Biochemist: The target is large ribosomal subunit protein uL22 from Gammaproteobacteria.

Target sequence: MIICASAKNIRMSGQKIVPVLNVIRNMHVEKAVDILTFSGKKSAFLIMKLLKSVISNAEHNNGIDIDNLFVYRTYVTNGSSLKRFKVRAKGRSNRMLKRSCHIYIELKEKQ

Starting minibinder: MRVRAFRDEDGNPIFILQYIDEDGNPRAEMYVFDEDEVDVDEEDEDESEETKERKRKLKRIFKEFGKYEIFKKYFPNN

In silico complex, binder last:
Amino acid sequence: MIICASAKNIRMSGQKIVPVLNVIRNMHVEKAVDILTFSGKKSAFLIMKLLKSVISNAEHNNGIDIDNLFVYRTYVTNGSSLKRFKVRAKGRSNRMLKRSCHIYIELKEKQ
Amino acid sequence: MRVRAFRDEDGNPIFILQYIDEDGNPRAEMYVFDEDEVDVDEEDEDESEETKERKRKLKRIFKEFGKYEIFKKYFPNN
């Protein structure tokens, strides 16, 4: 069983998010939540809330033992590349820089 | 399907959709709304119809009820 969590259209650079995801990869979910809670970064706060929500969902709906859950896979993809299209259409009005990314986290049960 | 709502440190509304997919796997999807994200008219060529419908529903709720009142309506205990 693979538990999937995603956060879409996050207005943050992937450079700020990737290190947080790398830290929690292969960690037990309770430890990962603790690390994110004490990190103090905005990206860690969002990922912490996302993790808590998917863990709660798995526990309530599927009865999964959270003691056996670990962070299996994490990755970030670019959001829409529409910023380049909007900038080209506007020319010099590219000061309104909107970066977005999609965060994906997959949890698995230890066997 | 459950919808949970939070605010970030800047006061931006955050919505998390909790559901079970077709394969029985638990999923959570987070969306952060701000003024620019709601007003941007983006073409979603790569997004599924399910994702598009979900975004449209969230945008409608945000537009009609205001972000803070929507939070109270869906998650009154927070």
């Amino acid at each position: 069983m693979i538990i999937c969590a995603s956060a879409k259209n996050i207005r943050m650079s992937g450079q700020k998010i990737v290190p947080v995801l790398n830290v929690i990869r292969n960690m037990h979910v309770e430890k990962a939540v603790d690390i994110l809670t004490f990190s103090g970064k905005k990206s860690a706060f969002l990922i912490m809330k996302l993790l808590k929500s998917v863990i709660s969902n798995a526990e309530h709906n599927n009865g999964i033992d959270i003691d056996n859950l670990f962070v299996y896979r994490t990755y970030v993809t670019n959001g829409s590349s529409l910023k380049r299209f909007k900038v080209r259409a506007k020319g010099r009005s590219n000061r309104m820089l909107k970066r977005s990314c999609h965060i994906y986290i997959e949890l698995k049960e230890k066997q | 399907m459950r919808v949970r709502a939070f605010r970030d440190e800047d006061g931006n509304p955050i919505f998390i959709l909790q559901y079970i997919d077709e394969d029985g796997n638990p999923r959570a999807e987070m969306y952060v709304f701000d003024e620019d994200e709601v007003d941007v008219d983006e073409e979603d060529e790569d997004e599924s119809e399910e994702t598009k419908e979900r975004k449209r529903k969230l945008k409608r709720i945000f537009k009609e009820f205001g972000k803070y009142e929507i939070f109270k309506k869906y998650f009154p205990n927070n």

All structures and binding effects here are computed, not measured.

The first mutant changes the binder's isoleucine 16 to tyrosine, glycine 24 to asparagine, glutamate 37 to glutamine and glutamate 42 to lysine. Ile16 rests against the target's Lys49 and Ser53; the others only graze the target. Would this hurt the grip?

Structural biologist: Yes, predicted binding weakens, and no reliable complex emerges. Tyrosine may crowd the target's helix, but the swaps aren't tested separately.

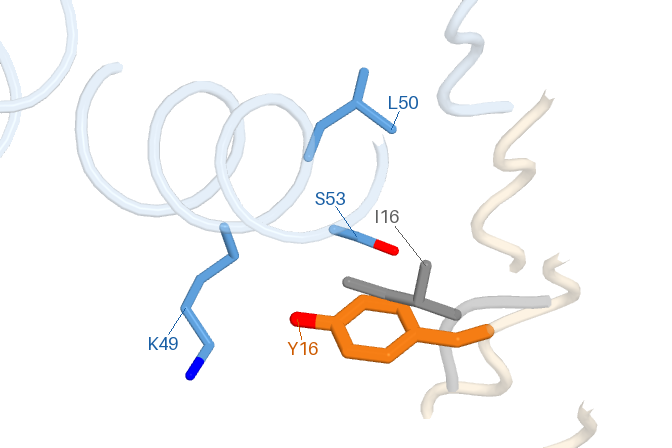
Isoleucine 16 to tyrosine near Lys49 and Ser53, with the old side chain gray, the new orange and target residues blue. These views use one predicted model apiece and draw its polar contacts as dashes; some don't hold up in repeat predictions, and the text doesn't count them.

Biochemist: Next come glutamine 18 to tyrosine, arginine 27 to tyrosine and glutamate 29 to arginine. Gln18 hydrogen-bonds to target Ser53's backbone, Arg27 contacts target Cys4 and Asn57, and Glu29 brushes target Ser6 and Lys8. How does this compare with the running best?

Structural biologist: It is predicted to bind more weakly, without a dependable pose. Two rings may fit poorly where flexible polar chains sat.

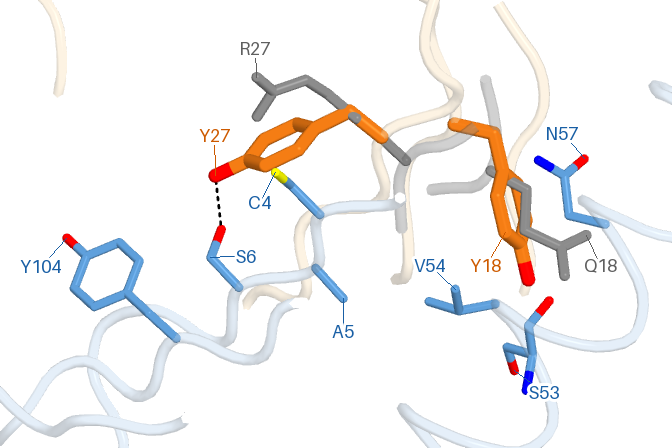
Glutamine 18 and arginine 27 to tyrosine, near target Cys4, Ser53 and Asn57.

Biochemist: What would you expect from glutamate 37 to aspartate, glutamate 43 to aspartate, glutamate 47 to tyrosine and threonine 51 to valine? Glu47 has no lasting contact; the others skim target Asn9, Leu82 and Lys8, respectively.

Structural biologist: Much stronger predicted binding, making this the running best. The pose shifts: Asp37 forms a salt bridge with target Arg11, Tyr47 meets target Arg84, and the binder's Asp34 and Glu50 reach target Lys98 and Ser80. Better charge pairing probably contributes.

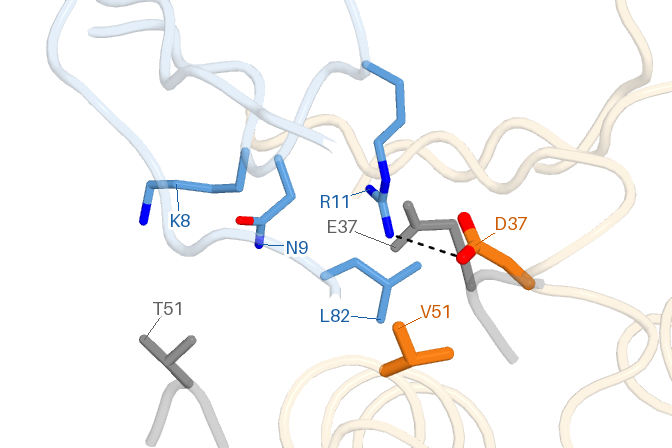
Glutamate 37 to aspartate and threonine 51 to valine, near target Lys8, Asn9 and Arg11.

Biochemist: Suppose we add arginine 2 to lysine, aspartate 36 to glycine and arginine 54 to tyrosine. Arg2 hydrogen-bonds to target His60, Asp36 pairs with target Arg95 and Lys98, and Arg54 touches target Asn9. A poorer binder?

Structural biologist: Yes, poorer in the model. Tyr54 keeps Asn9, but the His60 bond and both of Asp36's salt bridges vanish, plausibly explaining the decline.

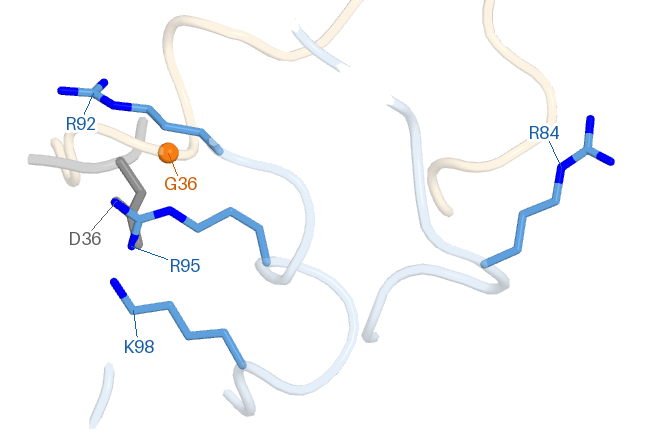
Aspartate 36 to glycine, near target Arg95 and Lys98.

Biochemist: Take phenylalanine 6 to methionine, asparagine 25 to valine, glutamate 29 to glutamine and tyrosine 47 to histidine. These positions touch the target at Phe45 and Lys49, Ile2, Ser6 (faintly) and Arg84, respectively. Does binding weaken?

Structural biologist: It does, computationally. Gln29 gains target Lys8, but Met6 loses Phe45, Val25 only grazes the target and His47 loses its contact. Reduced packing may be responsible.

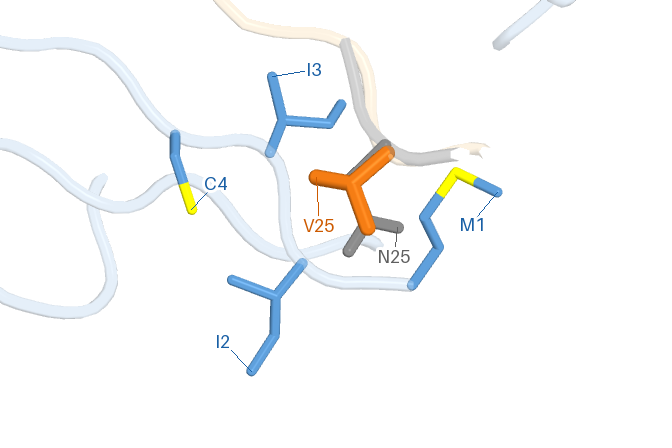
Asparagine 25 to valine, near target Ile2, Ile3 and Cys4.

Biochemist: Would glutamate 29 to alanine, aspartate 37 to alanine and glutamate 50 to glutamine hurt? The old residues brush target Ser6, pair with target Arg11 and hydrogen-bond to target Ser80, respectively.

Structural biologist: Yes, binding is expected to weaken. The pose moves, breaking the Arg11 and Ser80 links and Asp36's bridge to target Lys98. Removing three negative charges probably suits this basic target poorly.

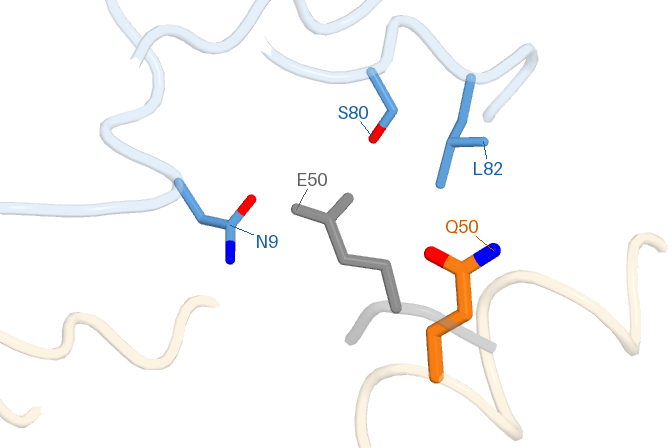
Glutamate 50 to glutamine, near target Ser80 and Leu82.

Biochemist: Describe the mutant with tyrosine 19 to lysine, arginine 27 to asparagine, aspartate 39 to threonine and glutamate 50 to methionine. The backbones of Tyr19 and Arg27 bond to target Asn57, Glu50 bonds to target Ser80, and Asp39 has no stable partner.

Structural biologist: Predicted binding is far weaker, with no trustworthy pose. Methionine cannot replace glutamate's hydrogen bonding, though any of the swaps could contribute.

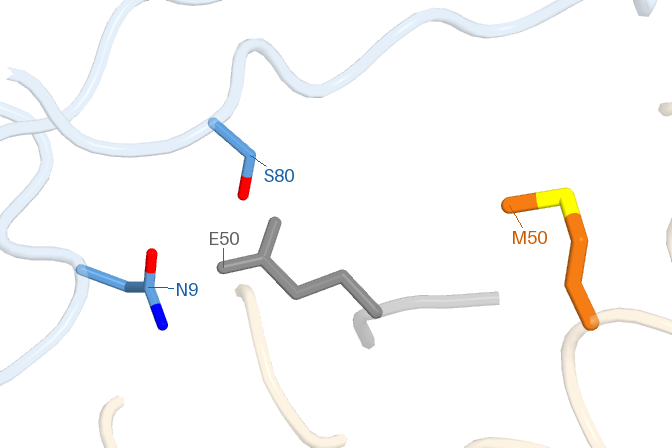
Glutamate 50 to methionine, overlaid on the earlier pose near target Asn9 and Ser80.

Biochemist: What should alanine 28 to aspartate, glutamate 29 to serine and tyrosine 47 to leucine do? Ala28 pairs backbones with target Cys4 and Ser6 and nestles against Ser53 and Val54. Glu29 skims target Ser6; Tyr47 touches target Arg84.

Structural biologist: Probably weaken binding greatly; the model finds no convincing complex. Burying a charge in Ala28's snug site is a likely cause.

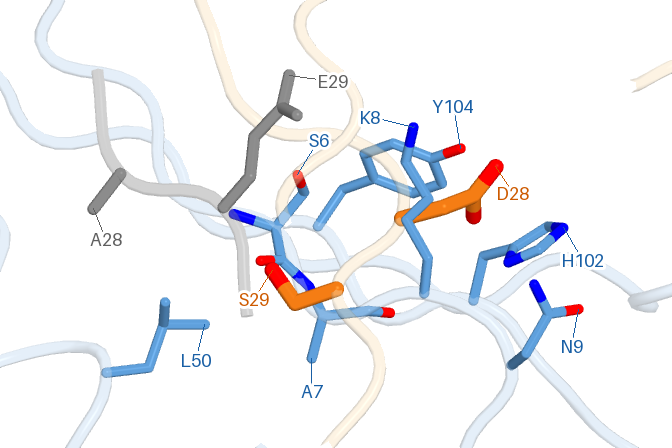
Alanine 28 to aspartate and glutamate 29 to serine, overlaid on the earlier pose near target Ser6, Ala7 and Leu50.

Biochemist: Suppose we make methionine 1 to glutamine, glutamate 42 to aspartate and arginine 54 to phenylalanine. Only Arg54 holds a contact, touching target Asn9 near Arg11. Is the binder poorer?

Structural biologist: No, far better by prediction, and it becomes the running best. Phe54 lies against target Lys8, Asn9 and His102, while binder Asn25, Pro26 and Val32 gain contacts with target Ile2, Ile64 and Lys8. Trading repulsion from Arg11 for ring packing probably helps, although that swap isn't isolated.

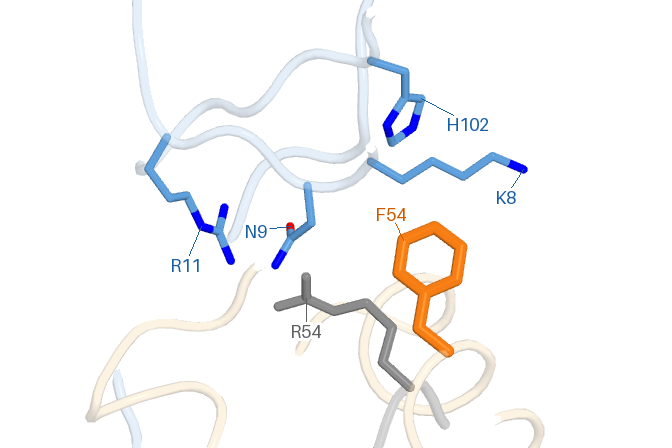
Arginine 54 to phenylalanine, near target Lys8, Asn9, Arg11 and His102.

Biochemist: Now glutamine 18 to glutamate, arginine 27 to lysine, aspartate 34 to glutamate and phenylalanine 54 to tyrosine. Gln18 and Arg27 both contact target Asn57, Asp34 bridges target Arg11 and Lys98, and Phe54 sits as you described. Does binding weaken?

Structural biologist: Yes, sharply, in the prediction. Glu18 and Lys27 keep similar contacts, but Glu34 loses Lys98, Tyr54 retains only Asn9, and the recent gains at binder positions 25, 26 and 32 disappear. Even conservative swaps seem to disturb this fit.

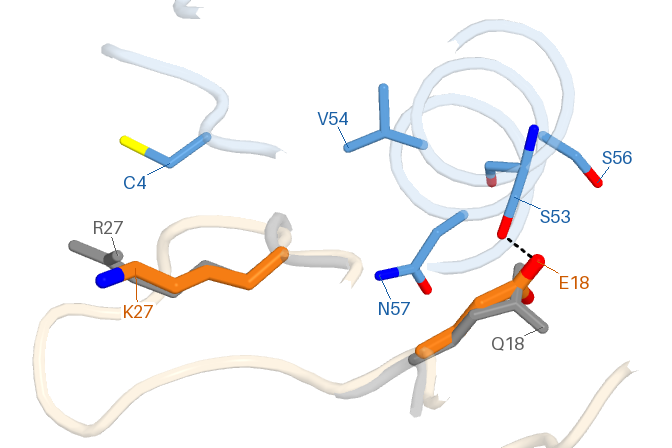
Glutamine 18 to glutamate and arginine 27 to lysine, near target Cys4, Ser53 and Asn57.

Biochemist: Would alanine 28 to proline, aspartate 34 to asparagine and aspartate 37 to glutamate hurt? Ala28 pairs with the target's strand, and both aspartates bridge to target Arg11.

Structural biologist: Yes, severely, by computation, leaving no credible pose. Proline lacks the amide hydrogen that strand pairing needs, and asparagine cannot form salt bridges; either could matter.

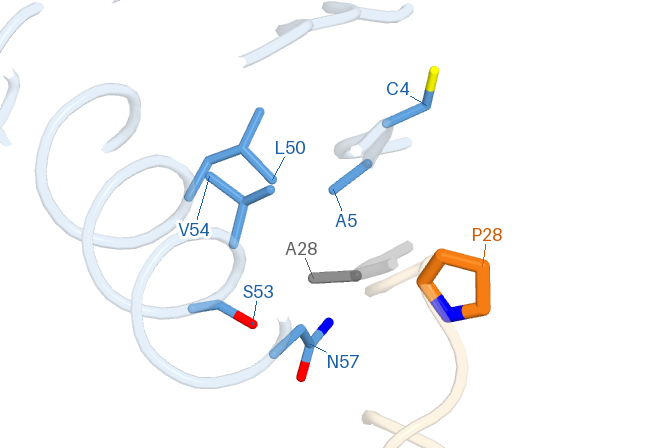
Alanine 28 to proline, near target Cys4, Ser53 and Val54.

Biochemist: How do asparagine 12 to leucine, isoleucine 20 to leucine, glutamate 35 to isoleucine and tyrosine 47 to phenylalanine compare? The first three barely reach the target; Tyr47 now rests on target Leu82.

Structural biologist: Modelled binding is much weaker. Leu20 meets target Asn61 and Phe47 moves to target Lys86, while the gains at binder positions 25, 26 and 32 are lost. The local changes don't readily explain such a large drop.

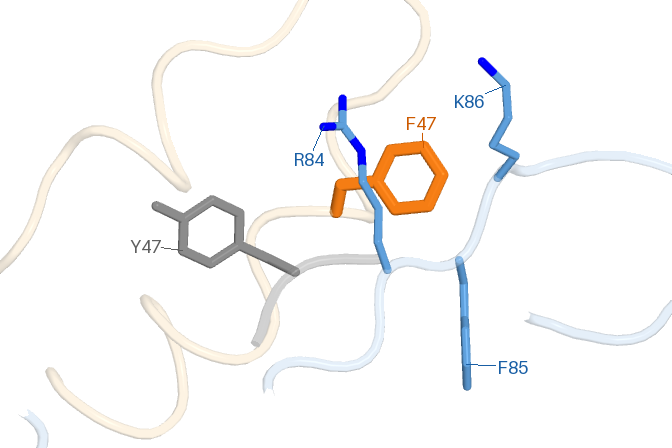
Tyrosine 47 to phenylalanine near target Arg84 and Lys86, with the old binder overlaid on the new pose.

Biochemist: What do you expect of isoleucine 14 to methionine, glutamate 29 to glutamine and methionine 30 to valine? The first two make glancing contacts. Met30 pairs with the target's strand and reaches its Ala7, Leu46, Lys49 and Leu50.

Structural biologist: A large predicted loss, with no reliable placement. Short, branched valine probably cannot fill methionine's hydrophobic site.

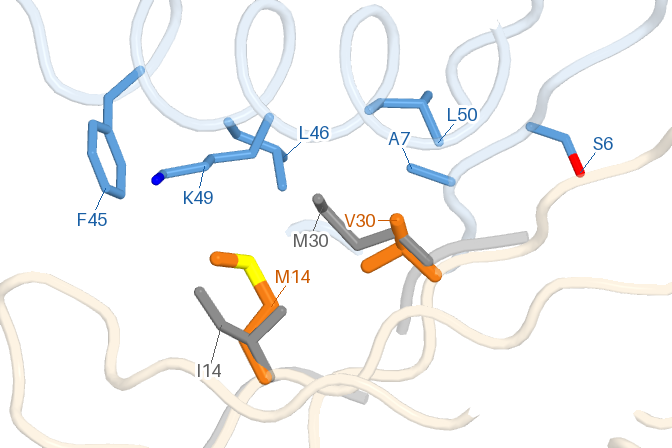
Methionine 30 to valine and isoleucine 14 to methionine, near target Ala7, Leu46 and Leu50.

Biochemist: Suppose we try aspartate 8 to glutamate, arginine 27 to methionine and tyrosine 47 to tryptophan, which touch target Lys42, Cys4 and Asn57, and Leu82, respectively. Poorer?

Structural biologist: Yes, the prediction is poorer. All three keep their partners, yet binder Asn25 and Pro26 lose target Ile2 and Ile64. Why is unclear.

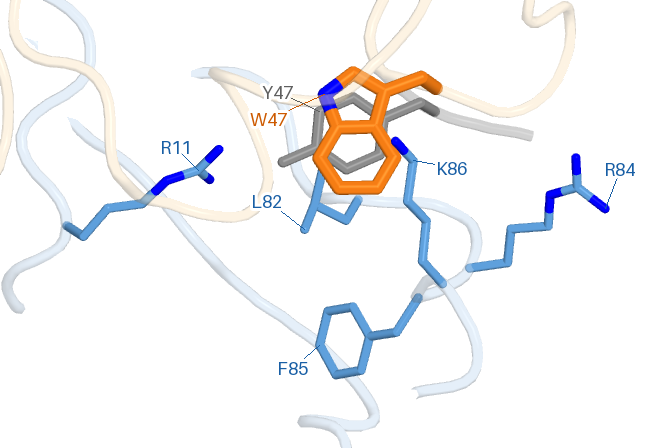
Tyrosine 47 to tryptophan, near target Leu82 and Arg84.

Biochemist: Consider isoleucine 20 to serine, aspartate 36 to serine and phenylalanine 54 to isoleucine. Ile20 grazes target Asn57 and Asn61, Asp36 bridges to target Lys98, and Phe54 covers target Lys8, Asn9 and His102. Does binding weaken?

Structural biologist: It is predicted to. Ser20 loses contact, Ser36 offers Lys98 only a hydrogen bond, and Ile54 just brushes Asn9. Lost charge and packing both plausibly count.

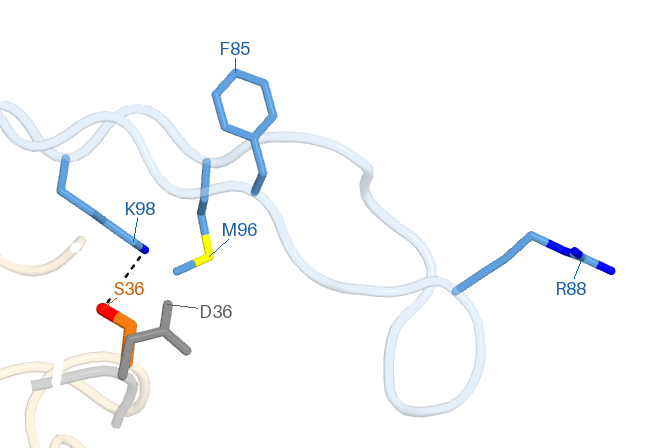
Aspartate 36 to serine, near target Lys98.

Biochemist: Would glycine 24 to alanine, arginine 27 to serine, alanine 28 to arginine and glutamate 29 to asparagine hurt? Gly24's backbone bonds to target Asn61; the others line the target's Cys4 to Ser6 stretch.

Structural biologist: Yes, predicted binding falls steeply, and no dependable complex forms. Arginine is probably too bulky for Ala28's site.

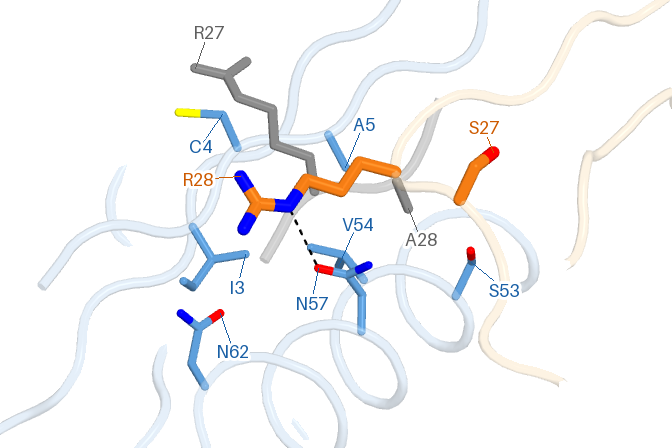
Alanine 28 to arginine and arginine 27 to serine, near target Cys4, Ser53 and Val54.

Biochemist: Which design is best overall?

Structural biologist: The one combining the third and ninth mutants' swaps, predicted to bind far better than the start: QRVRAFRDEDGNPIFILQYIDEDGNPRAEMYVFDEDDVDVDDDDEDYSEEVKEFKRKLKRIFKEFGKYEIFKKYFPNN

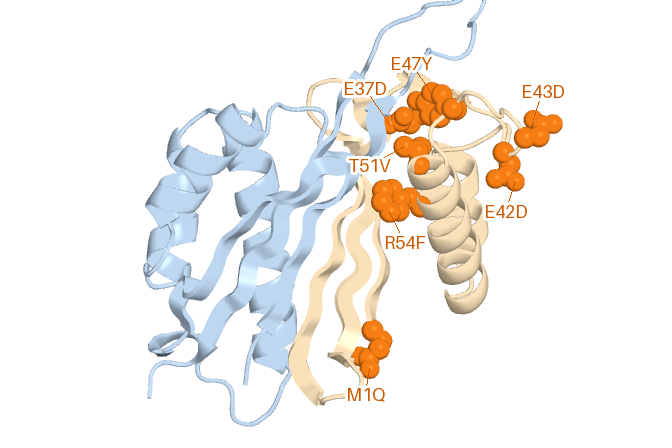
The final complex, target pale blue and binder pale orange, with side chains differing from the start as orange spheres.

Biochemist: What does this target want?

Structural biologist: The predictions favor a binder strand paired with target Cys4, Ser6 and Lys8, carrying small Ala28 and long, hydrophobic Met30, with Pro26 and Gln18 against the target's helix. They favor acids at binder positions 8, 10, 34, 36 and 37, facing target Lys42, Arg11 and Lys98. They also favor Glu50 bonding to target Ser80, Tyr47 beside target Leu82, and Phe54 against target Lys8, Asn9 and His102.

They disfavor bulk, charge or proline at binder position 28, shortening Met30, and stripping away the interface acids. Since every mutant combines swaps, each single-position preference remains an inference.